Researcher: The site I want to cover on this target, the proteinase inhibitor I42 chagasin domain-containing protein from Paracoccaceae, sets an awkward problem. An arginine sits on a strand beside a loop of small residues that offer mostly backbone, with a greasy helical patch on one side and strands carrying charged residues on the other. How does one antibody satisfy all of that at once?

Target sequence: MSGDILLSMGDAGGSVRVPAGGVVELRLPENPTTGYRWTLPPDSCTEMIEDRNAAPVDGAGVIAGVGAASERVFLFRLKGGAPLHLRLDLTRAWEEGAPPESRFEIELVPQ

Starting antibody, variable domains: VH: QVQLQQSGADLVRPGASVKLSCTASGFSVKDLPIHWVKQRPEQGLEWIGRINLYIDEIKYAPKFQDKATLTADTSSNTAYLQLSSLTSEDTAVYYCGRIQPPDSWGQGTTLTVSS VL: DIVMTQSQKLMSTSVGDRVSITCKASQIVDDRLAWYQQKPGQSPKPLIYLTDVRHTGVPDRFTGSGSGTDFTLTINNVQSDDLADYFCLQDKQTPLTFGAGTKLELK

Predicted starting complex, target first:
């Protein structure tokens, strides 16, 4: 399943309108062997459809990186009609309370 | 609170170069892009470019490709606009700011290029 | 480059009036249209983005509308504090481009 809107690292700090009933596909760099994982807060106004790792695909359609999934994929639908400020933190589960290694933020505006 | 503090007014001679600074607080320049905009009296706003260290990307408007150089220093949380081969056409107010989505802009730096 | 045209350079109004400022893009920019307010000696302040989303702290009397290439900023119940220059901006594609501005003044 793929989303109606594709978002990546380059969309960080931006604002995007999401069509009514639209599905958002968010792809972020994540190397599971480092232990760093993206966390989407559980109280967000989203309906999660998929949460998985995948190999990234470059602009030429070639899979980057052999032997490791290097991209986290979140597939979700917005709930409610108000703008949502989405914030994901890149952290290690065993370092609870540590500052995040990276942060992804975006504003999603329902139609 | 997002804030952008720009360097003070500068008076320079034609042919020189200048480097204008923009120090961010409330966010890190490594995480979010900084845009630069030129404003001349009686003229509109002209987008110079943006520096996006988050994805290692710098974009310039074609008009400024050979005039402007954007850099940033993450340790001081400061973005820089360097302008080269200055002429009277470079006399303007220069802003740094967050544009996508819009947020705070700096207070502006007045550059005067005069013989 | 996408040319942003604000055909009204100067508009005179009275407190309490309703004013509409227009902006036209030379190409489709979808909803990627913002409005800025600038007063003399100040940096531009964001008012509206994504065509109709008000920036934090912007009063309800400012509304944005339009789509594709034709956009409008409407100011209801104009206040003396609203006297300023107003610029549109497209951020659909680089280079980002601004309209030339519309100055709003009191009669």
């Amino acid at each position: 399943m793929s989303g109606d809107i594709l978002l990546s690292m380059g969309d960080a700090g931006g604002s995007v309108r999401v069509p009514a009933g639209g599905v958002v596909e968010l792809r972020l760099p994540e190397n599971p062997t480092t232990g760093y994982r993206w966390t989407l807060p559980p109280d967000s106004c989203t309906e999660m459809i998929e949460d998985r790792n995948a190999a990234p695909v470059d602009g030429a359609g070639v899979i980057a990186g052999v032997g490791a999934a290097s991209e986290r994929v979140f597939l979700f639908r917005l709930k409610g009609g108000a703008p949502l400020h989405l914030r994901l933190d890149l952290t290690r589960a065993w370092e609870e309370g540590a500052p995040p290694e990276s942060r992804f933020e975006i504003e999603l505006v329902p139609q | 609170q997002v804030q952008l503090q720009q360097s003070g007014a500068d008076l320079v001679r034609p042919g020189a170069s200048v480097k204008l600074s923009c120090t961010a607080s409330g966010f890190s320049v490594k995480d979010l892009p900084i845009h630069w905009v030129k404003q001349r009296p009686e003229q509109g706003l002209e987008w110079i470019g943006r520096i996006n260290l988050y994805i290692d990307e710098i974009k310039y408007a074609p008009k400024f490709q050979d005039k402007a150089t954007l850099t940033a220093d993450t340790s001081s949380n400061t973005a820089y606009l360097q302008l080269s081969s200055l002429t009277s056409e470079d006399t303007a107010v220069y802003y740094c700011g967050r544009i996508q989505p819009p947020d705070s802009w700096g207070q502006g730096t007045t550059l005067t290029v005069s013989s | 480059d996408i040319v942003m045209t604000q055909s009204q350079k100067l508009m005179s109004t009275s407190v309490g009036d309703r004013v509409s400022i227009t902006c036209k893009a030379s190409q489709i920019v979808d909803d990627r249209l913002a409005w800025y307010q600038q007063k003399p000696g100040q940096s531009p302040k964001p008012l509206i983005y994504l065509t109709d989303v008000r920036h934090t702290g912007v009063p309800d009397r400012f509304t944005g509308s339009g789509s594709g290439t034709d956009f409008t900023l409407t100011i209801n119940n104009v206040q003396s504090d609203d006297l300023a220059d107003y610029f549109c901006l497209q951020d659909k594609q680089t280079p980002l481009t601004f309209g030339a501005g519309t100055k709003l003044e009191l009669k």

Modeller: By dividing the work. I number residues sequentially along each chain shown, and mark antibody residues VH or VL; the rest belong to the target. In the starting design, VL Asp31 and VL Asp52 both form salt bridges with Arg17. The side chain of VL Arg32 hydrogen-bonds to the backbone of Ser15. VL Tyr49 packs on Ser15 and Glu107 and hydrogen-bonds to Glu107, while VL Leu50 packs on Ser15 and Val109 and uses its own backbone to hydrogen-bond to Arg17. On the heavy chain, VH Tyr54 packs on Met9 and Ala12 and reaches the backbone of Arg103, VH Ile55 packs on Met9 and Gly10, and VH Pro101 packs on Gly14 and Ser15. Structures and binding effects here are all calculated estimates, and only experiments could confirm them.

Researcher: Start in the first light-chain loop, CDR-L1, with VL Asp31→Ala. Does predicted binding go up, down, or stay flat?

Modeller: Down, by a large predicted margin, so the starting design remains the running best. VL Asp31 had a salt bridge with the target's Arg17. Alanine has no charge to offer that arginine, which probably explains much of the loss. The model finds no trustworthy placement for the mutant, so its new contacts can't be read.

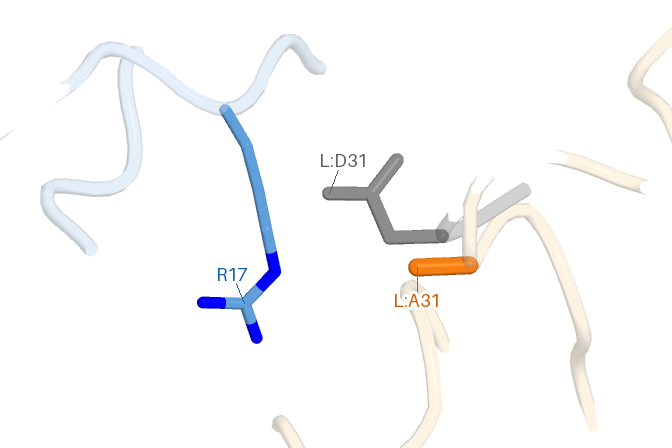
VL Asp31→Ala, with the old side chain in gray, the new one in orange and the target's Arg17 in blue. Each close-up shows one of several predicted models, with close polar atoms joined by dashes; the text counts only contacts that most of the models share.

Researcher: Now the second heavy-chain loop, CDR-H2: VH Ile55→Leu. Does the mutant retain, exceed, or fall short of the running best?

Modeller: It is predicted to fall short, plainly but not drastically, and is not kept. The contacts don't explain why. Leucine still packs on Met9 and Gly10, as isoleucine did, and VH Asp31 even gains packing on Arg103 and a hydrogen bond to its backbone. The two side chains are equally greasy and differ only in shape, so a subtle matter of fit is possible, but that is a guess.

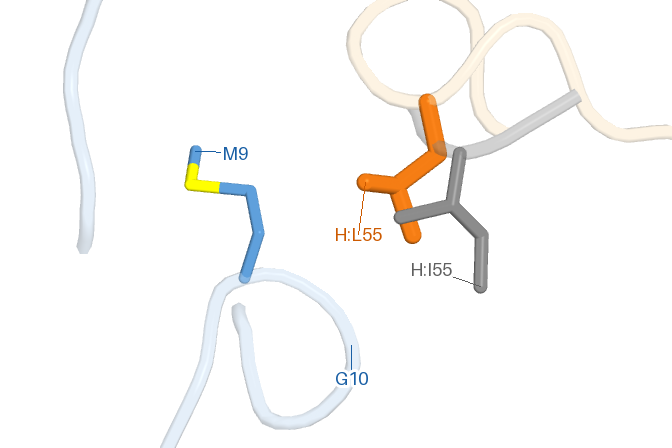
VH Ile55→Leu beside the target's Met9 and Gly10.

Researcher: Take that same mutation with a longer acid in CDR-L1: VH Ile55→Leu + VL Asp31→Glu. Does the pair affect how the antibody binds?

Modeller: It seems to: predicted binding weakens greatly, and the running best stands. Before the change, VH Ile55 covered Met9 and Gly10, and VL Asp31 paired with Arg17. Afterwards neither position has a reliable modelled placement. Glutamate keeps the negative charge but is longer, so charge alone may not be enough opposite Arg17. Leucine already carried a predicted cost by itself, though, and glutamate isn't isolated here.

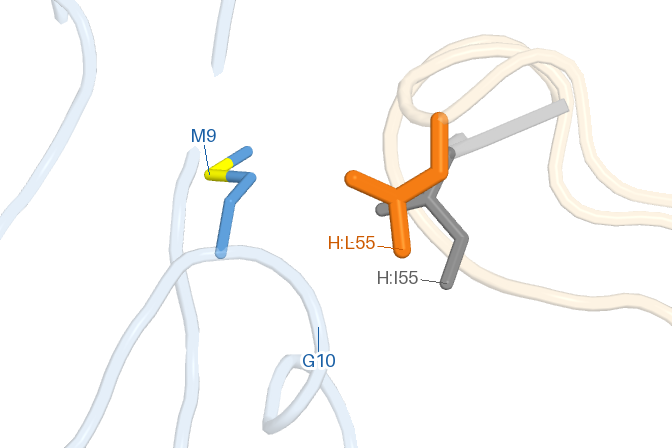
VH Ile55→Leu, from the mutant that also carries VL Asp31→Glu, beside the target's Met9 and Gly10.

Researcher: Next, two light-chain positions together: VL Asp31→Trp + VL Tyr49→Val, the second in the framework. Up, down, or flat?

Modeller: Down, with a large predicted loss, so nothing carries forward. The old aspartate held Arg17 by a salt bridge, and the old tyrosine packed on Ser15 and Glu107 while hydrogen-bonding to Glu107. Tryptophan brings no negative charge and valine has no side-chain hydrogen bond to give, so both partners probably lose something. The mutant's pose is too uncertain to divide the blame.

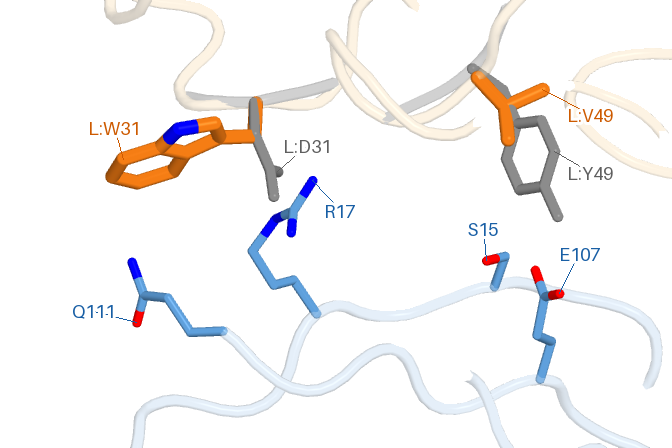
VL Asp31→Trp + VL Tyr49→Val, laid onto the earlier design's pose, with the target's Ser15, Arg17, Glu107 and Gln111.

Researcher: What about position 32 in both chains, each in its first loop: VH Leu32→Lys + VL Arg32→Tyr? Does the mutant match the running best, beat it, or fall short?

Modeller: It falls far short in the predictions, and the starting design is still the one to build on. VH Leu32 had only light contact with Ala12 and Gly13, whereas the side chain of VL Arg32 hydrogen-bonded to the backbone of Ser15. Tyrosine is shorter than arginine and uncharged, so it may not replace that bond. With no dependable pose and two mutations at once, this remains tentative.

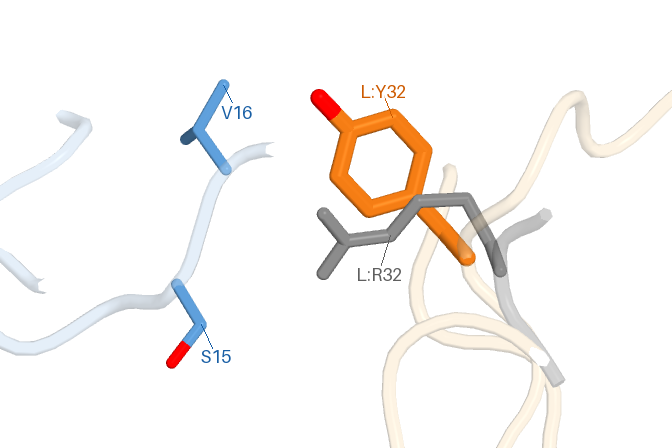
VL Arg32→Tyr, from the mutant that also carries VH Leu32→Lys, beside the target's Ser15 and Val16.

Researcher: Move to the third heavy-chain loop, CDR-H3, with VH Pro102→Tyr. Does it change how the antibody is predicted to bind?

Modeller: It seems to: predicted binding improves, and this mutant becomes the running best. VH Pro102 had no lasting contact with the target. Tyrosine packs on His85 and Glu107 and hydrogen-bonds to His85, and its neighbour VH Pro101 now packs on Glu107 as well. A larger, aromatic side chain that can also hydrogen-bond probably puts an idle position to work.

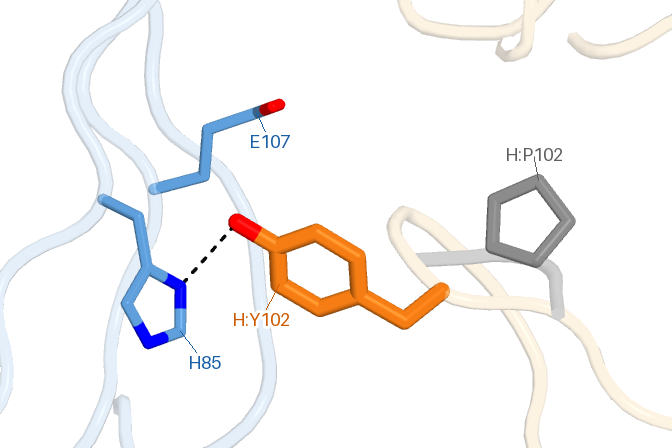
VH Pro102→Tyr beside the target's His85 and Glu107, with the old antibody laid onto the new pose.

Researcher: With VH Tyr102 in place, try VH Pro101→Thr + VL Leu50→Gln, the second in CDR-L2. Up, down, or flat?

Modeller: Down, and the predicted drop is large; VH Tyr102 alone remains the running best. VH Pro101 had been packing on Gly14, Ser15 and Glu107. VL Leu50 packed on Ser15 and Val109, with a hydrogen bond from its backbone to Arg17. Both replacements are more polar, which may suit the greasy contact with Val109 poorly. The model gives no confident placement, and the pair can't be separated.

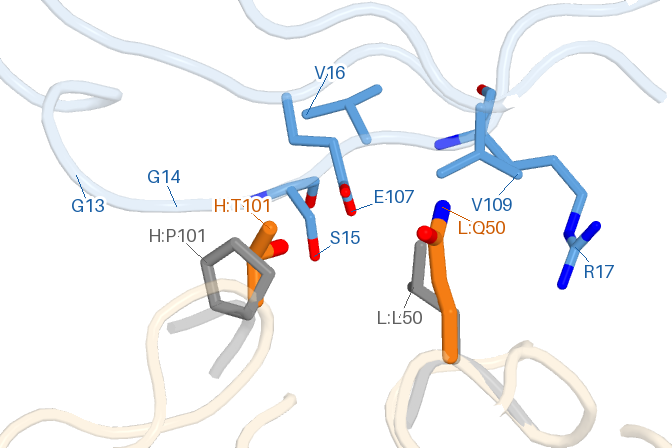
VH Pro101→Thr + VL Leu50→Gln, laid onto the earlier design's pose, with the target's Gly13, Gly14, Ser15, Val16, Arg17, Glu107 and Val109.

Researcher: Back to CDR-H2 for an aromatic ring: VH Ile55→Phe. Does it hold the running best's level, exceed it, or fall short?

Modeller: It is expected to fall far short, so isoleucine stays. Phenylalanine still packs on Met9 and Gly10, but VH Tyr54 next door loses its packing on Ala12 and its hydrogen bond to the backbone of Arg103. New contacts appear, with VH Lys30 forming a salt bridge with Glu101 and VH Asp31 packing on and hydrogen-bonding to Ser102, yet they don't make up the difference. The bulkier ring may be disturbing its neighbour.

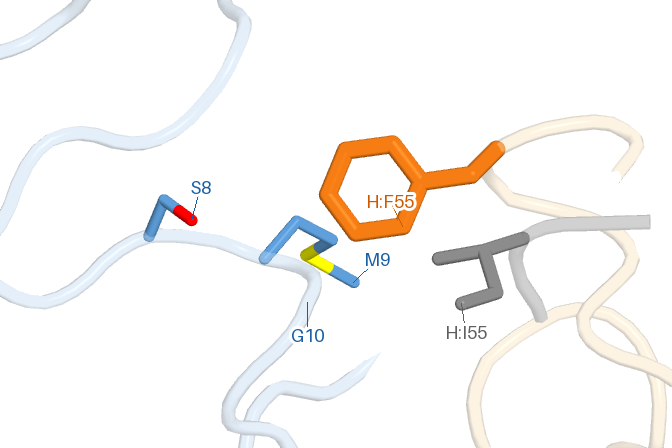
VH Ile55→Phe beside the target's Ser8, Met9 and Gly10.

Researcher: Now a heavy-chain pair, VH Asp31→Glu in CDR-H1 + VH Tyr102→Gln in CDR-H3. Does it affect predicted binding?

Modeller: It seems to, for the better, and both mutations carry forward in a new running best. VH Asp31 had only grazed Arg103; glutamate packs on it and hydrogen-bonds to its backbone, perhaps because it is longer. At 102, glutamine keeps just a light touch on His85, giving up tyrosine's hydrogen bond and its packing on Glu107. The visible gain is at 31, but the two weren't tested apart, so neither gets sole credit.

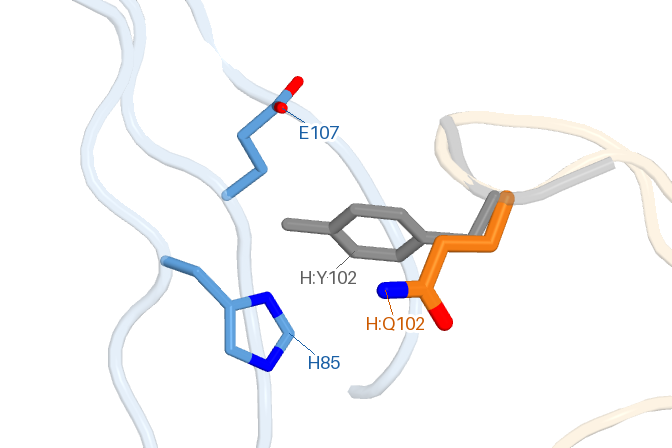
VH Tyr102→Gln, from the mutant that also carries VH Asp31→Glu, beside the target's His85 and Glu107.

Researcher: On that background, return to CDR-L1 with VL Asp31→Val. Up, down, or flat?

Modeller: Down, again by a wide predicted margin, and the aspartate stays. Its salt bridge with Arg17 is the contact at stake, and valine, uncharged and greasy, can't supply one. That agrees with the alanine result. The mutant's own pose is unreliable, so the explanation rests on what was there before.

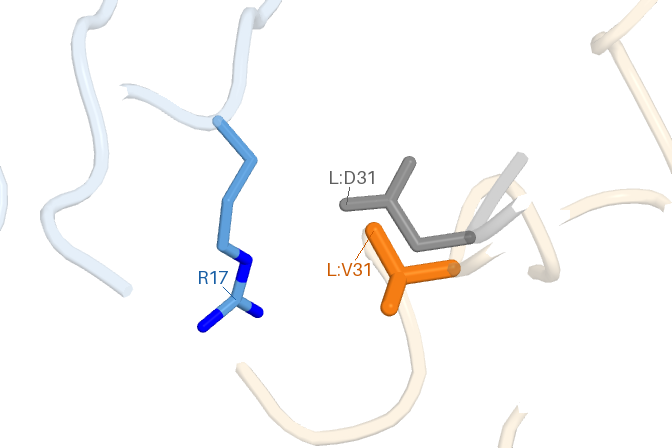
VL Asp31→Val beside the target's Arg17.

Researcher: And its neighbour, VL Arg32→Leu, by itself? Does the mutant equal, exceed, or fall short of the running best?

Modeller: It falls far short by prediction, so VL Arg32 is retained. The arginine side chain had been hydrogen-bonding to the backbone of Ser15; leucine's can't hydrogen-bond, and it makes no stable contact with the target. VH Tyr54 picks up a hydrogen bond to Ser102, which evidently isn't enough to compensate.

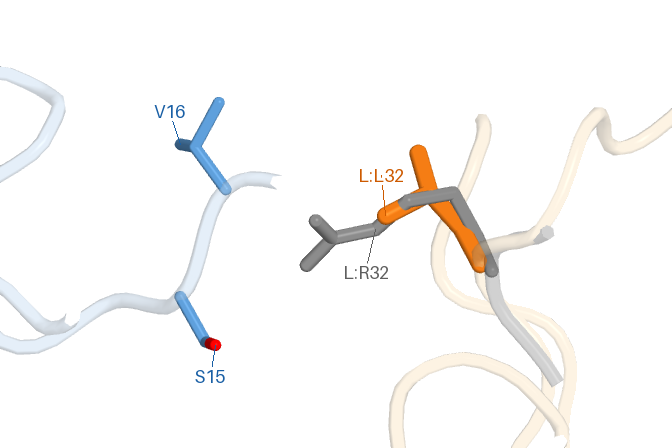
VL Arg32→Leu beside the target's Ser15 and Val16.

Researcher: What of the other acid facing Arg17, in CDR-L2: VL Asp52→Gln? Does that alter predicted binding?

Modeller: It seems to: binding is predicted to weaken, a plain loss though not among the large ones, and the running best is unchanged. The aspartate's salt bridge becomes a faint touch on Arg17. Glutamine is polar but neutral, so the loss of charge is the likely reason. VH Tyr54 again gains a hydrogen bond to Ser102 without rescuing the mutant.

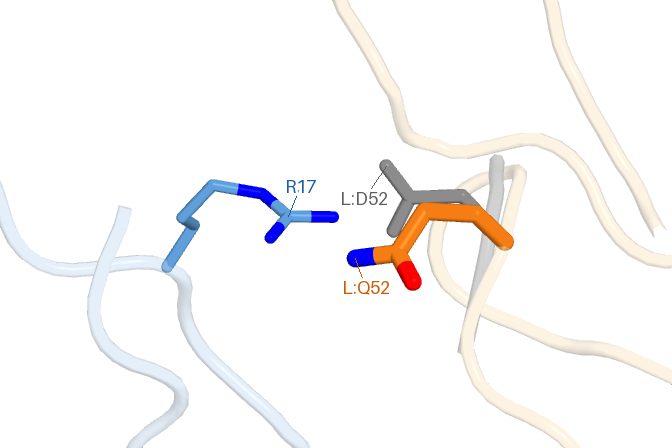
VL Asp52→Gln beside the target's Arg17.

Researcher: Then one mutation on each chain: VH Gln102→Leu + VL Tyr49→Asp. Up, down, or flat?

Modeller: Down, with a large predicted loss, so neither is kept. Leucine at VH 102 lightly touches His85 and Glu105, not much different from glutamine's brush with His85. The bigger change in contacts is at VL 49, where tyrosine's packing on Ser15 and Glu107 and its hydrogen bond to Glu107 shrink to a slight contact with Ser15. Aspartate is smaller and shares Glu107's negative charge, a plausible cause, though the pair wasn't split.

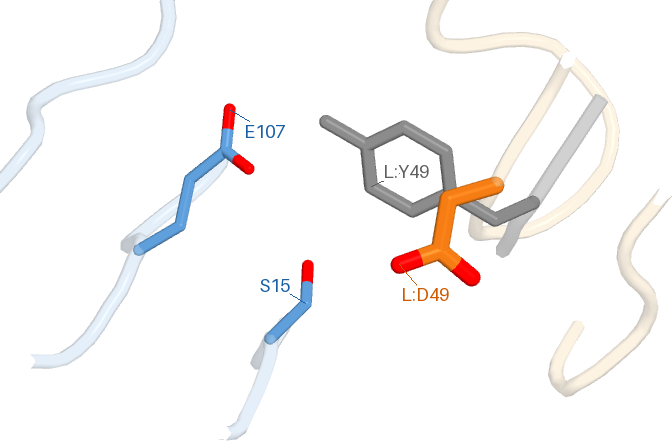
VL Tyr49→Asp, from the mutant that also carries VH Gln102→Leu, beside the target's Ser15 and Glu107.

Researcher: Suppose the positive charge stays at VL 32 while the framework position changes: VL Arg32→Lys + VL Tyr49→Pro. Does this mutant keep pace with the running best, pass it, or fall short?

Modeller: It falls well short in the predictions, and both original residues stay. They had supplied the hydrogen bond to the backbone of Ser15 and the packing and hydrogen bond at Glu107. Proline lacks tyrosine's ring and hydroxyl, so the Glu107 contact probably suffers. Whether lysine could stand in for arginine is left open, because it comes with proline and the pose can't be trusted.

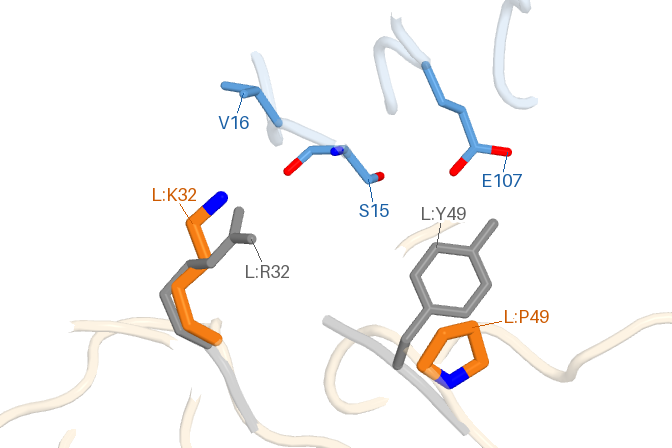
VL Arg32→Lys + VL Tyr49→Pro, laid onto the earlier design's pose, with the target's Ser15, Val16 and Glu107.

Researcher: In CDR-H3, consider VH Pro101→Gln alone. Does it affect how the antibody is predicted to bind?

Modeller: It doesn't appear to. The mutant is rated about level with the running best, so proline is kept. Glutamine still packs on Glu107 and its backbone hydrogen-bonds to Ser15, but the packing on Gly14 and Ser15 goes. Nearby, VH Gln100 takes up packing on Gly14 and VH Leu32 packs on Glu105. The gains and losses may simply offset each other.

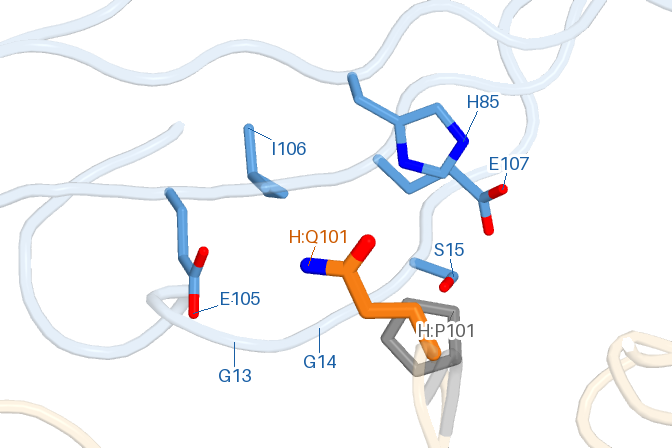
VH Pro101→Gln beside the target's Gly13, Gly14, Ser15, His85, Glu105, Ile106 and Glu107.

Researcher: Combine two CDR-2 positions, one per chain: VH Ile55→Leu + VL Asp52→Ala. Up, down, or flat?

Modeller: Down, steeply, according to the predictions, and the running best holds. The isoleucine packed on Met9 and Gly10, and the aspartate held a salt bridge with Arg17. Alanine removes that charge, a likely contributor, while leucine had a predicted cost of its own earlier. There's no reliable pose to show how the two combine.

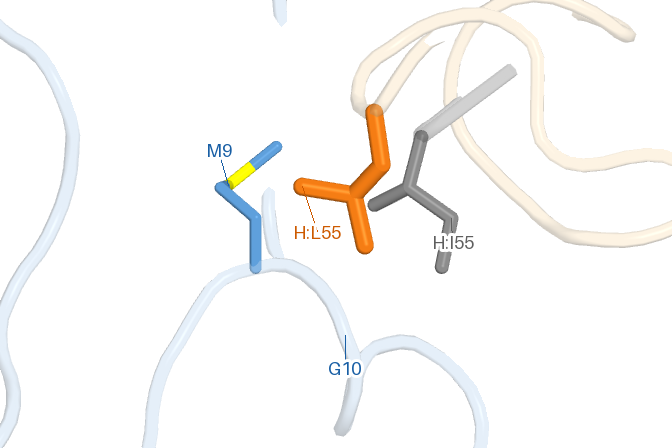
VH Ile55→Leu, from the mutant that also carries VL Asp52→Ala, beside the target's Met9 and Gly10.

Researcher: Staying in CDR-L2, what about VL Leu50→Ile + VL Val53→Tyr? Does the mutant retain, exceed, or fall short of the running best's binding?

Modeller: It is predicted to fall far short, so both stay as they were. VL Leu50 was packing on Ser15, Val16 and Val109, with its backbone hydrogen-bonded to Arg17; VL Val53 only skimmed Arg17 and Val109. Isoleucine is just as greasy as leucine, so lost greasiness can't be the reason there. Tyrosine's extra bulk might be, but the pose is unclear and the contacts don't settle it.

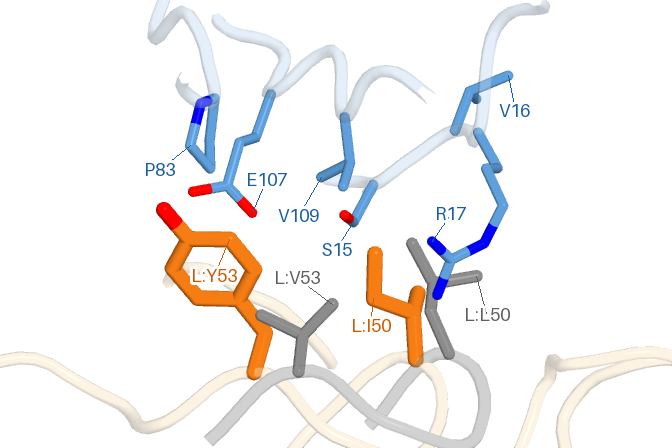
VL Leu50→Ile + VL Val53→Tyr with the target's Ser15, Val16, Arg17, Pro83, Glu107 and Val109.

Researcher: And VH Pro101→Leu, a greasy side chain where glutamine was tried? Does it change predicted binding?

Modeller: It seems to: binding is predicted to improve, and leucine enters the running best. Proline packed on Gly14, Ser15 and Glu107. Leucine packs on Gly13, His85, Glu105 and Ile106, and its backbone hydrogen-bonds to the backbone of Gly13 and to Ser15. Nearby, VH Gln100 packs on Gly14 and VH Tyr54 gains a hydrogen bond to Ser102. Glutamine is similar in size but polar, and only broke even, so leucine's greasy character may be what helps.

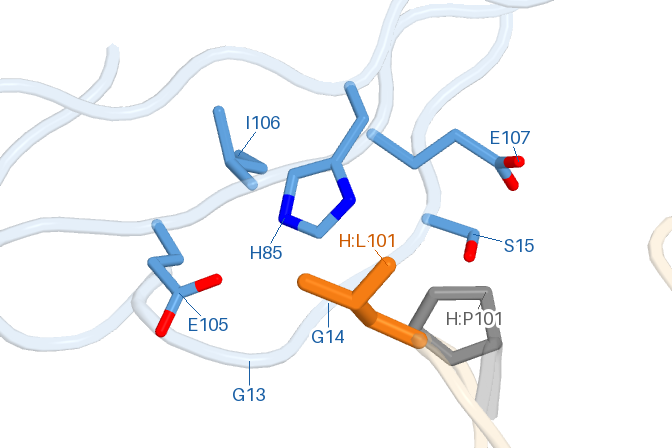
VH Pro101→Leu beside the target's Gly13, Gly14, Ser15, His85, Glu105, Ile106 and Glu107.

Researcher: So which design comes out on top, and how does it differ from the start?

Modeller: The overall best carries VH Asp31→Glu + VH Pro101→Leu + VH Pro102→Gln, with the light chain untouched. Its predicted binding is far better than the starting design's, and its modelled interface is confident.

Final design, variable domains: VH: QVQLQQSGADLVRPGASVKLSCTASGFSVKELPIHWVKQRPEQGLEWIGRINLYIDEIKYAPKFQDKATLTADTSSNTAYLQLSSLTSEDTAVYYCGRIQLQDSWGQGTTLTVSS VL: DIVMTQSQKLMSTSVGDRVSITCKASQIVDDRLAWYQQKPGQSPKPLIYLTDVRHTGVPDRFTGSGSGTDFTLTINNVQSDDLADYFCLQDKQTPLTFGAGTKLELK

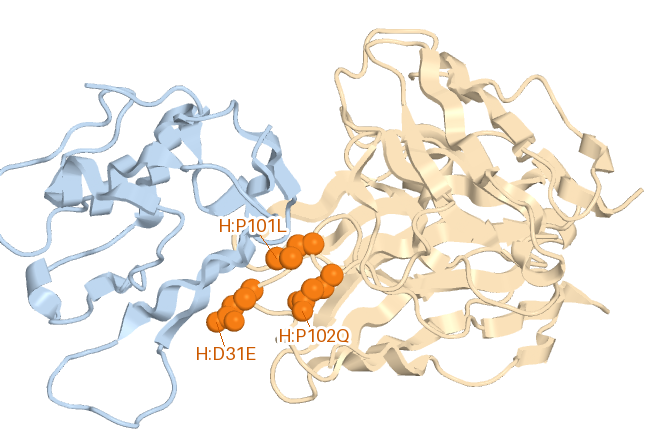
The whole final complex, with the target in pale blue, the antibody in pale orange, and the side chains that differ from the start as orange spheres.

Researcher: What, then, does this target want from a binder?

Modeller: The predictions favor negative charge at Arg17. Keep aspartate at VL 31, where alanine and valine each brought a large loss alone; glutamate and tryptophan also did badly, but in pairs. Keep it at VL 52 too, where neutral glutamine cost less but still cost.

For the backbone of Ser15, they favor arginine at VL 32. Leucine failed there by itself, while tyrosine and lysine were tried only in company. Tyrosine at VL 49 and leucine at VL 50 look worth keeping for Glu107 and for the surface around Val109, but every change at either was paired, so that advice is softer.

On the heavy chain, Met9 and Gly10 favor isoleucine at VH 55: leucine costs something and phenylalanine much more, even though both still touch the same residues. VH Tyr54 beside it contacts Met9, Ala12, Ser102 and Arg103, and was never varied. At VH 101, a greasy leucine is favored over proline or glutamine. VH 102 tolerates more: tyrosine improved on proline, and glutamine did well alongside glutamate at VH 31, which reaches the backbone of Arg103.

What to avoid is removing the acids facing Arg17, placing an acid next to Glu107, or crowding the Met9 patch with a larger ring. And a new contact isn't proof of a gain: several mutants picked one up and were still predicted to bind less well.